The target is a DUF424 family protein from Archaea.

Target sequence: MYVKFHIKGDRTVVAICDKDLIGKTLEDKKQCIEITERFYKGEKKTEKEVAVILQEATNINIIGKKSIALAIKQGVLDKEAVRKIKRIPHAQIYEGN

Starting minibinder sequence: GPDDDAEFAFYQLIQKAQNGGDMSDAEIRELIEEIERMIRSSSADNREYLERLRKQLQKILARRAAGDDDDDDDDDDDDFDDDDD

This is the structural model for those sequences.
């Protein structure tokens, strides 16, 4: 999985995605998501490392079957909050919401 | 600072645009206006991305105006793998 930290002062947005999604544009009739390197292609992290990040981060943009499954397993994301585009699951997670 | 605020706002606009299909027409139009304002103050790279986001949102509005009032068109067939078996 790729993890990219976007830091603004004291705040961080963490982009998490499955490796195989980088560079794809997912589009259906209602929406479009570009999986750009500038937003998503950070450091390659193990499942264990991503699990720690998921518990600590306050703002997460996450996409991909493996990444979403891990977030649900960690208890930081409810299945009902998962969205889909072209059968690819994605979500945005905000602490304190 | 202002550059930090602009960068964070840029990523928030990207995140909002990713959910454009769930927004009302009025909400989409307001998001397009925010994108246009940010284009004027953005770097060339950010501007290019923002222009693509704007075009995608305008495409959603155009499809709705073409008579998609119930939001579903299965006119294409099912090339999307809508079955997850």
């Amino acid at each position: 999985m790729y993890v990219k930290f976007h830091i603004k002062g004291d705040r961080t947005v963490v982009a998490i995605c499955d490796k195989d999604l980088i560079g794809k544009t997912l589009e259906d009739k209602k929406q479009c998501i570009e999986i750009t390197e500038r937003f998503y292609k950070g450091e390659k992290k193990t499942e264990k490392e991503v699990a720690v990040i998921l518990q600590e981060a306050t703002n997460i943009n996450i996409i991909g079957k493996k990444s979403i499954a891990l977030a649900i397993k960690q208890g930081v994301l409810d299945k009902e909050a998962v969205r889909k585009i072209k059968r690819i699951p994605h979500a945005q997670i905000y602490e304190g919401n | 600072g202002p550059d930090d605020d602009a960068e964070f706002a840029f990523y928030q606009l990207i995140q909002k645009a990713q959910n454009g299909g769930d927004m009302s027409d009025a909400e989409i139009r307001e998001l397009i206006e925010e994108i246009e304002r940010m284009i004027r103050s953005s770097s060339a790279d950010n501007r290019e991305y923002l222009e693509r986001l704007r075009k995608q949102l305008q495409k959603i509005l155009a499809r709705r105006a073409a008579g998609d009032d119930d939001d579903d068109d299965d006119d294409d067939d099912d090339d999307f793998d809508d079955d997850d078996d």

Every structure and every verdict on binding here comes from computation, not from experiment.

The first variant, Q15Y with F80W, comes out behind the starting design in the prediction. Binder Q15, in helix 1, makes a backbone hydrogen bond with target Q92, while F80 in helix 4 has no stable contact. The edited binder cannot be placed with confidence. Tyrosine may be too bulky at 15, but the two edits cannot be separated.

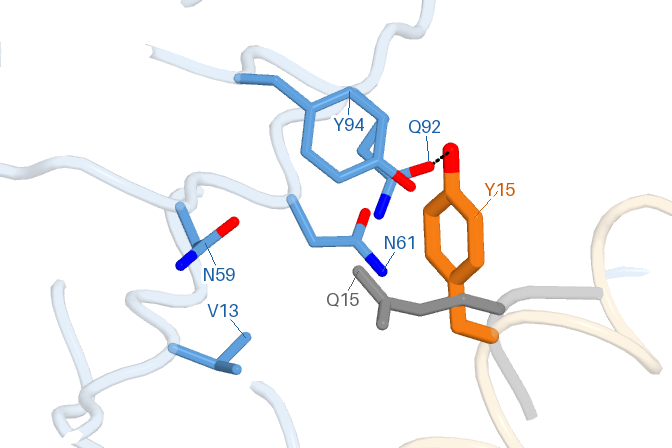
Q15Y near target N59, N61 and Q92, with the old side chain gray, the new one orange and target residues blue. Throughout, dashed lines are the polar contacts of just the one model drawn; the discussion ignores those that don't recur across predictions.

D4I with D71E leaves the prediction about level. Isoleucine, early in helix 1, rests against target K8 as aspartate does, so the charge there seems dispensable. Loop position 71 has no lasting contact either way. The starting design remains the working design.

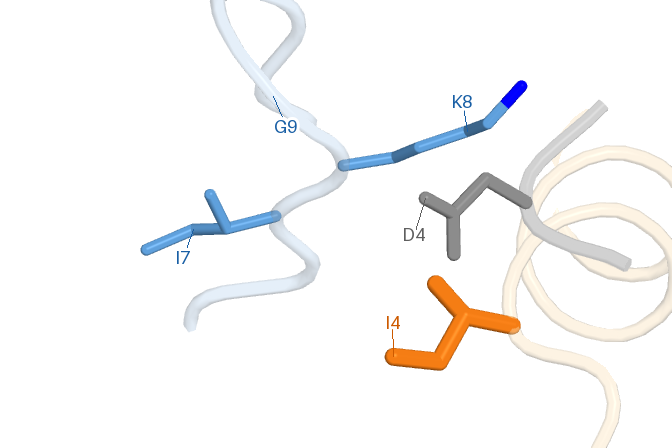
D4I beside target I7, K8 and G9.

Together, Q18T, N19M and Y49E are predicted to be harmless, with no clear gain. In helix 1, T18 keeps glutamine's packing on target I33 and its hydrogen bond to N61 but loses the bond to Y40, and M19 only grazes target Q92. In helix 3, E49 trades tyrosine's packing on target T36 for a salt bridge with R38. Gains and losses may cancel, and none of the edits is kept.

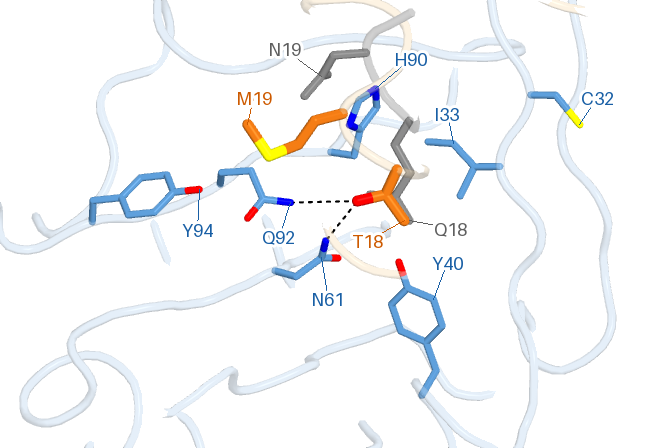
Q18T and N19M among target I33, Y40, N61 and Q92.

Affinity is expected to change little with D4E and D81W. Binder position 4 lets go of target K8, while the tryptophan in helix 4 settles against target K65, K84 and P89 in a shifted pose. The new patch brings no net benefit, so the working design stays.

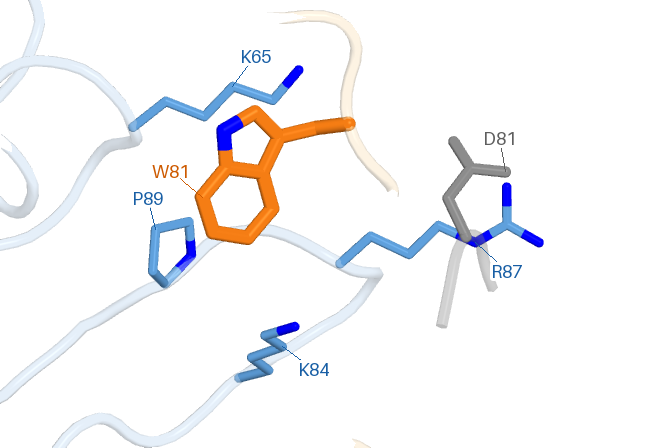
D81W with target K65, K84 and P89, the old binder laid onto the new pose.

The combination Q15S, N19M and Y49E is superior by the score and becomes the working design. The pose shifts, and the small S15 packs on target F39 and hydrogen bonds with N61 through both backbone and side chain. M19 now lies against target Q92, and E49 bonds to target T36 while pairing with R38. Since N19M and Y49E give no gain alongside Q18T, serine is a plausible key, perhaps letting helix 1 seat more closely, though it is never tested alone.

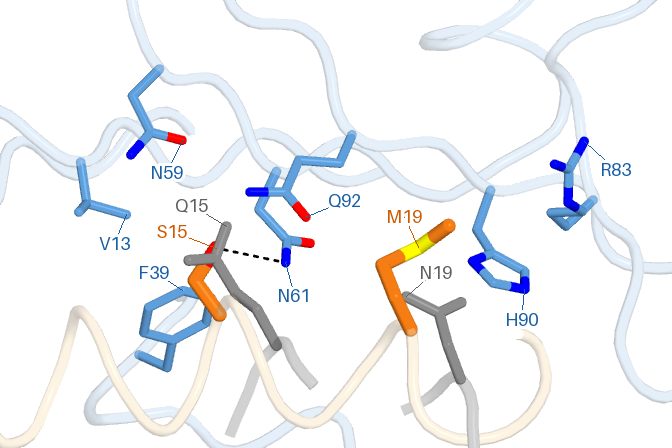
Q15S and N19M near target F39, N61 and Q92.

S15F, M19I and D76E are expected to reduce affinity, and yield no reliable pose. They replace the serine touching target F39 and N61, the methionine on Q92, and a helix 4 aspartate with no regular partner. The blame cannot be divided, but both variants with an aromatic ring at 15 lose their placement, which suggests limited room.

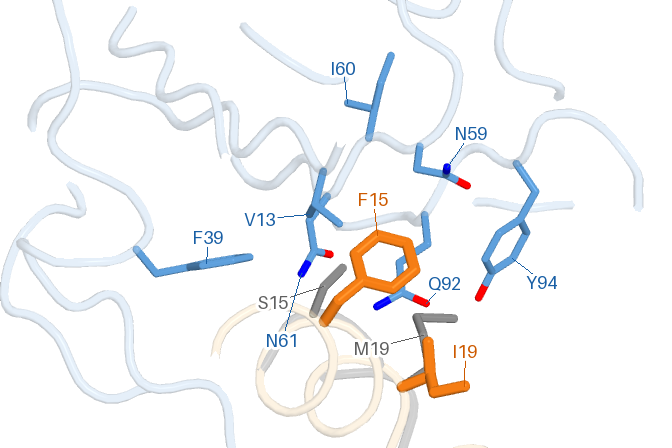
S15F and M19I with target F39, N61 and Q92.

R52T, I60T and D79P also fall behind in the prediction, again without a trustworthy pose. In helix 3, the threonines remove the charge that pairs with target E34 and shrink the side chain lying on Q31. Proline may disturb helix 4, although D79 has no steady contact. Any of these could be responsible.

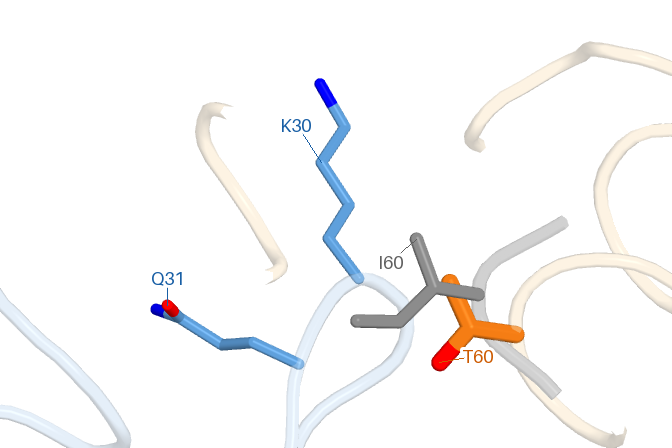
I60T next to target K30 and Q31.

By the score, I14F with N46D is roughly a tie and is not kept. The helix 1 phenylalanine retains isoleucine's packing on target F39 and reaches T36, while D46 in helix 3 turns a hydrogen bond with target R38 into a salt bridge. With binder E49 already pairing with that arginine, another acid may add little.

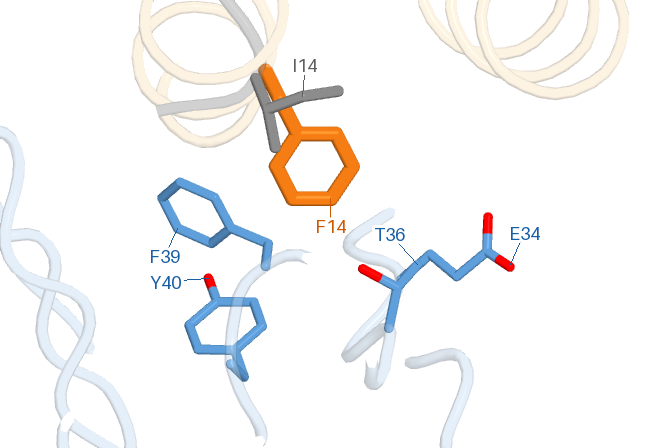
I14F near target T36 and F39.

On its own, I60W is predicted to be harmful. Tryptophan adds target K30 to isoleucine's contact with Q31, but the pose moves. Binder S15 leaves target F39, M19 leaves Q92, and R63 loses a salt bridge with E27, while binder E49 ends up near the like-charged target E34. The large ring apparently gains local packing by pushing the rest of the interface out of register.

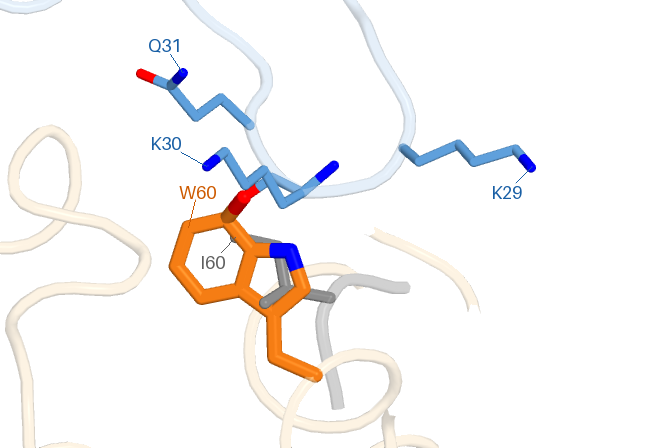
I60W against target K29, K30 and Q31.

D5E with G20A comes out ahead in the prediction, and both edits enter the working design. The longer acid in helix 1 switches its salt bridge from target K8 to R11, and binder D4 picks up packing on K8. A20 has no steady contact, but alanine favors a helix more than glycine does. Either effect could account for the gain.

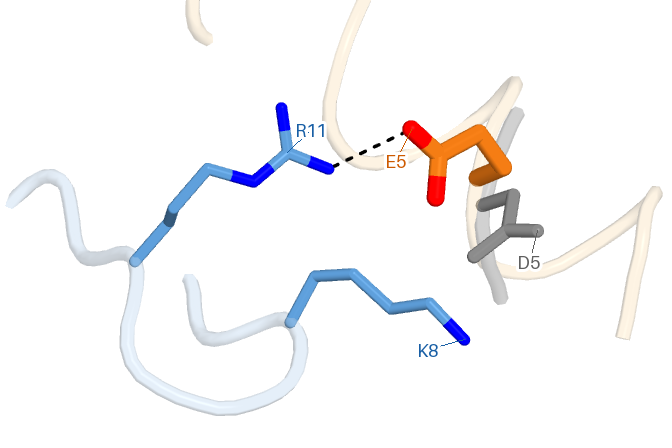
D5E with target K8 and R11.

Q12P is inferior by the score. Proline packs on target V13, which glutamine only brushes, but binder F8 loses V13, and S15 loses both its packing on target F39 and a hydrogen bond to Q92. Lacking a backbone NH, proline probably distorts helix 1 in the middle of its binding face.

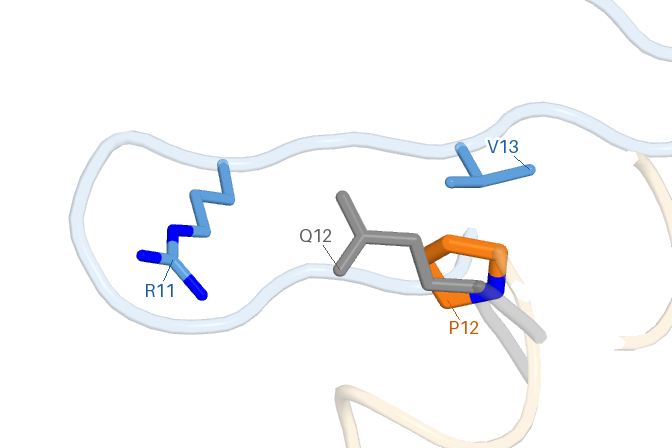
Q12P beside target R11 and V13.

Q56T is predicted to be harmless but no improvement, so glutamine stays. Both side chains sit on target C32 from helix 3, suggesting that this contact does not need the long amide.

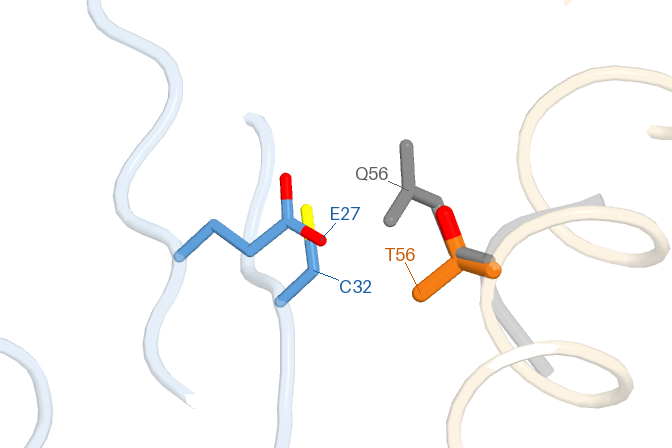
Q56T near target E27 and C32.

D22E and S43N together are expected to enhance affinity and are carried forward. At the end of helix 1, glutamate packs and forms a salt bridge with target R83, just as aspartate does, and loop position 43 still has no steady contact. Binder Q18 gains a backbone hydrogen bond with target Q31. The extra methylene might ease the fit, but the contacts do not establish the cause.

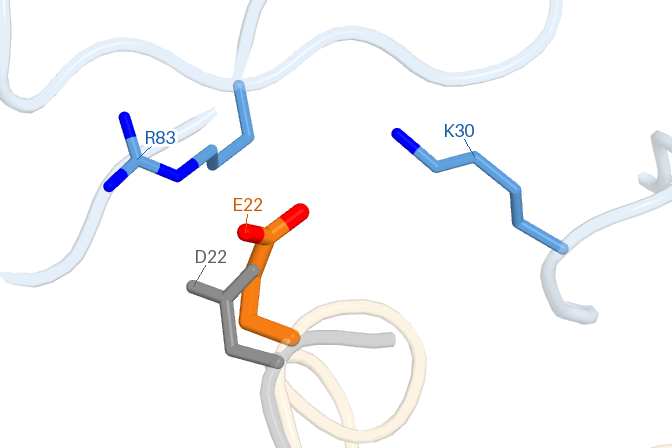
D22E with target K30 and R83.

Q18T, now alone, is predicted to be helpful and joins the working design. Threonine keeps the contacts with target Q31, I33 and N61 and exchanges the hydrogen bond to Y40 for one to Q92, while binder S15 gains a backbone bond with N61. The earlier variant containing this edit, which still has Q15, is neutral. Short hydroxyl side chains at 15 and 18 may therefore work best as a pair, though other positions also differ.

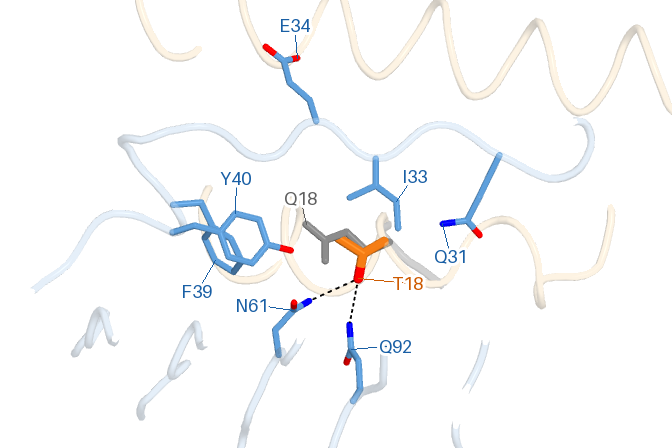
Q18T among target Q31, I33, Y40, N61 and Q92.

With P2V and E51A, the binder comes out behind in the prediction. V2, at the start of helix 1, just skims target I7, where proline has no stable contact, and position 51 in helix 3 has none before or after. The contacts leave this loss unexplained.

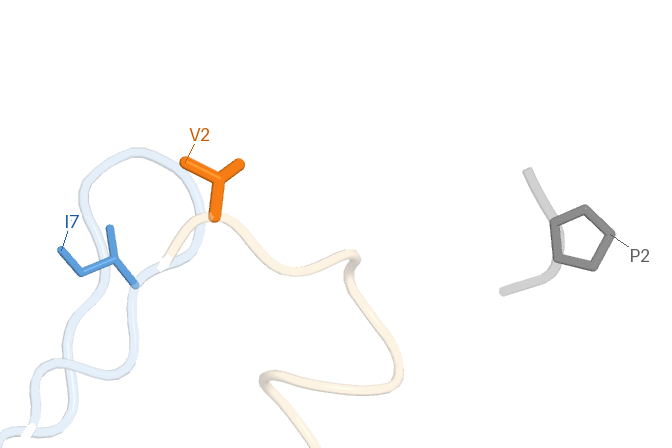
P2V near target I7, the old binder laid onto the new pose.

E7R, D73N and D74L make little difference by the score and are not adopted. Binder R7 in helix 1 gives up a salt bridge with target R38 and scarcely reaches I7, while the two loop edits abandon target K29, including the salt bridge from D74. These charge pairs seem expendable, perhaps because they are exposed to solvent and binder E49 can still pair with R38.

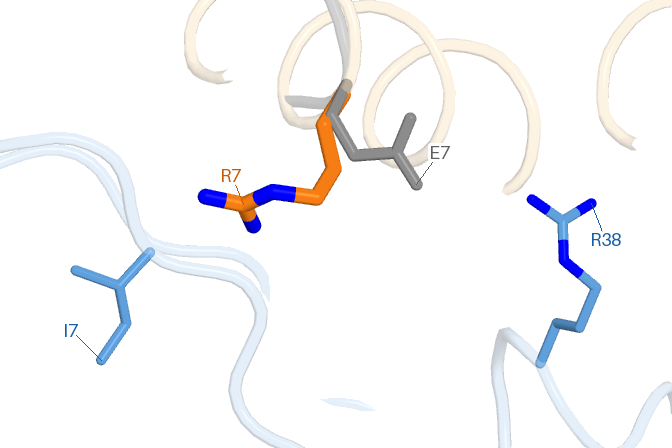
E7R with target I7 and R38.

The best design overall carries D5E, Q15S, Q18T, N19M, G20A, D22E, S43N and Y49E. It is predicted to be far superior to the start, with a confidently modelled interface.

Final sequence: GPDDEAEFAFYQLISKATMAGEMSDAEIRELIEEIERMIRSSNADNREELERLRKQLQKILARRAAGDDDDDDDDDDDDFDDDDD

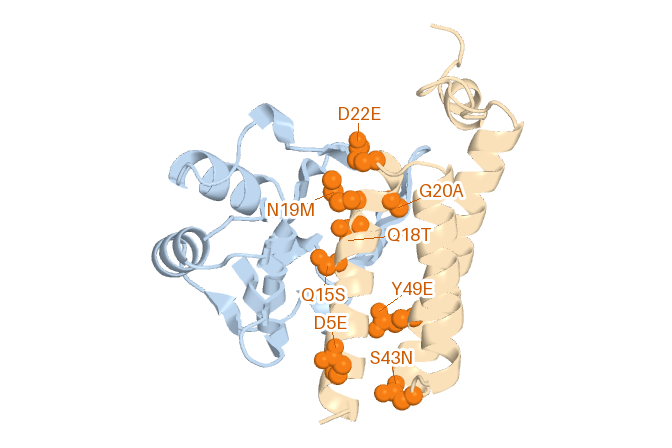
The final complex, with the target pale blue, the binder pale orange and side chains that differ from the start as orange spheres.

For this target, the predictions favor an unbroken helix 1 as the main binding element. Its aromatic F8 covers target H6, I7, K8 and R11 through V13, while binder F10, Y11 and I14 pack around target R38 and F39, although of these only 14 is varied. Small hydroxyl side chains are preferred at binder 15 and 18, where they hydrogen bond with target N61 and Q92. Beside them, the best design places methionine at 19 on Q92 and glutamate at 22 against R83.

Helix 3 supplies complementary charges, with binder E49 facing target R38, R52 facing E34 and K59 facing E27, plus a medium-sized hydrophobic residue at 60 against K30 and Q31. Binder positions 4 and 56 appear tolerant, and edits to contacts in the acidic tail bring no predicted gain. The predictions argue against proline at 12, tryptophan at 60 and, less certainly, aromatic rings at 15. An added local contact appears to be a poor trade when it pulls binder S15 away from target F39.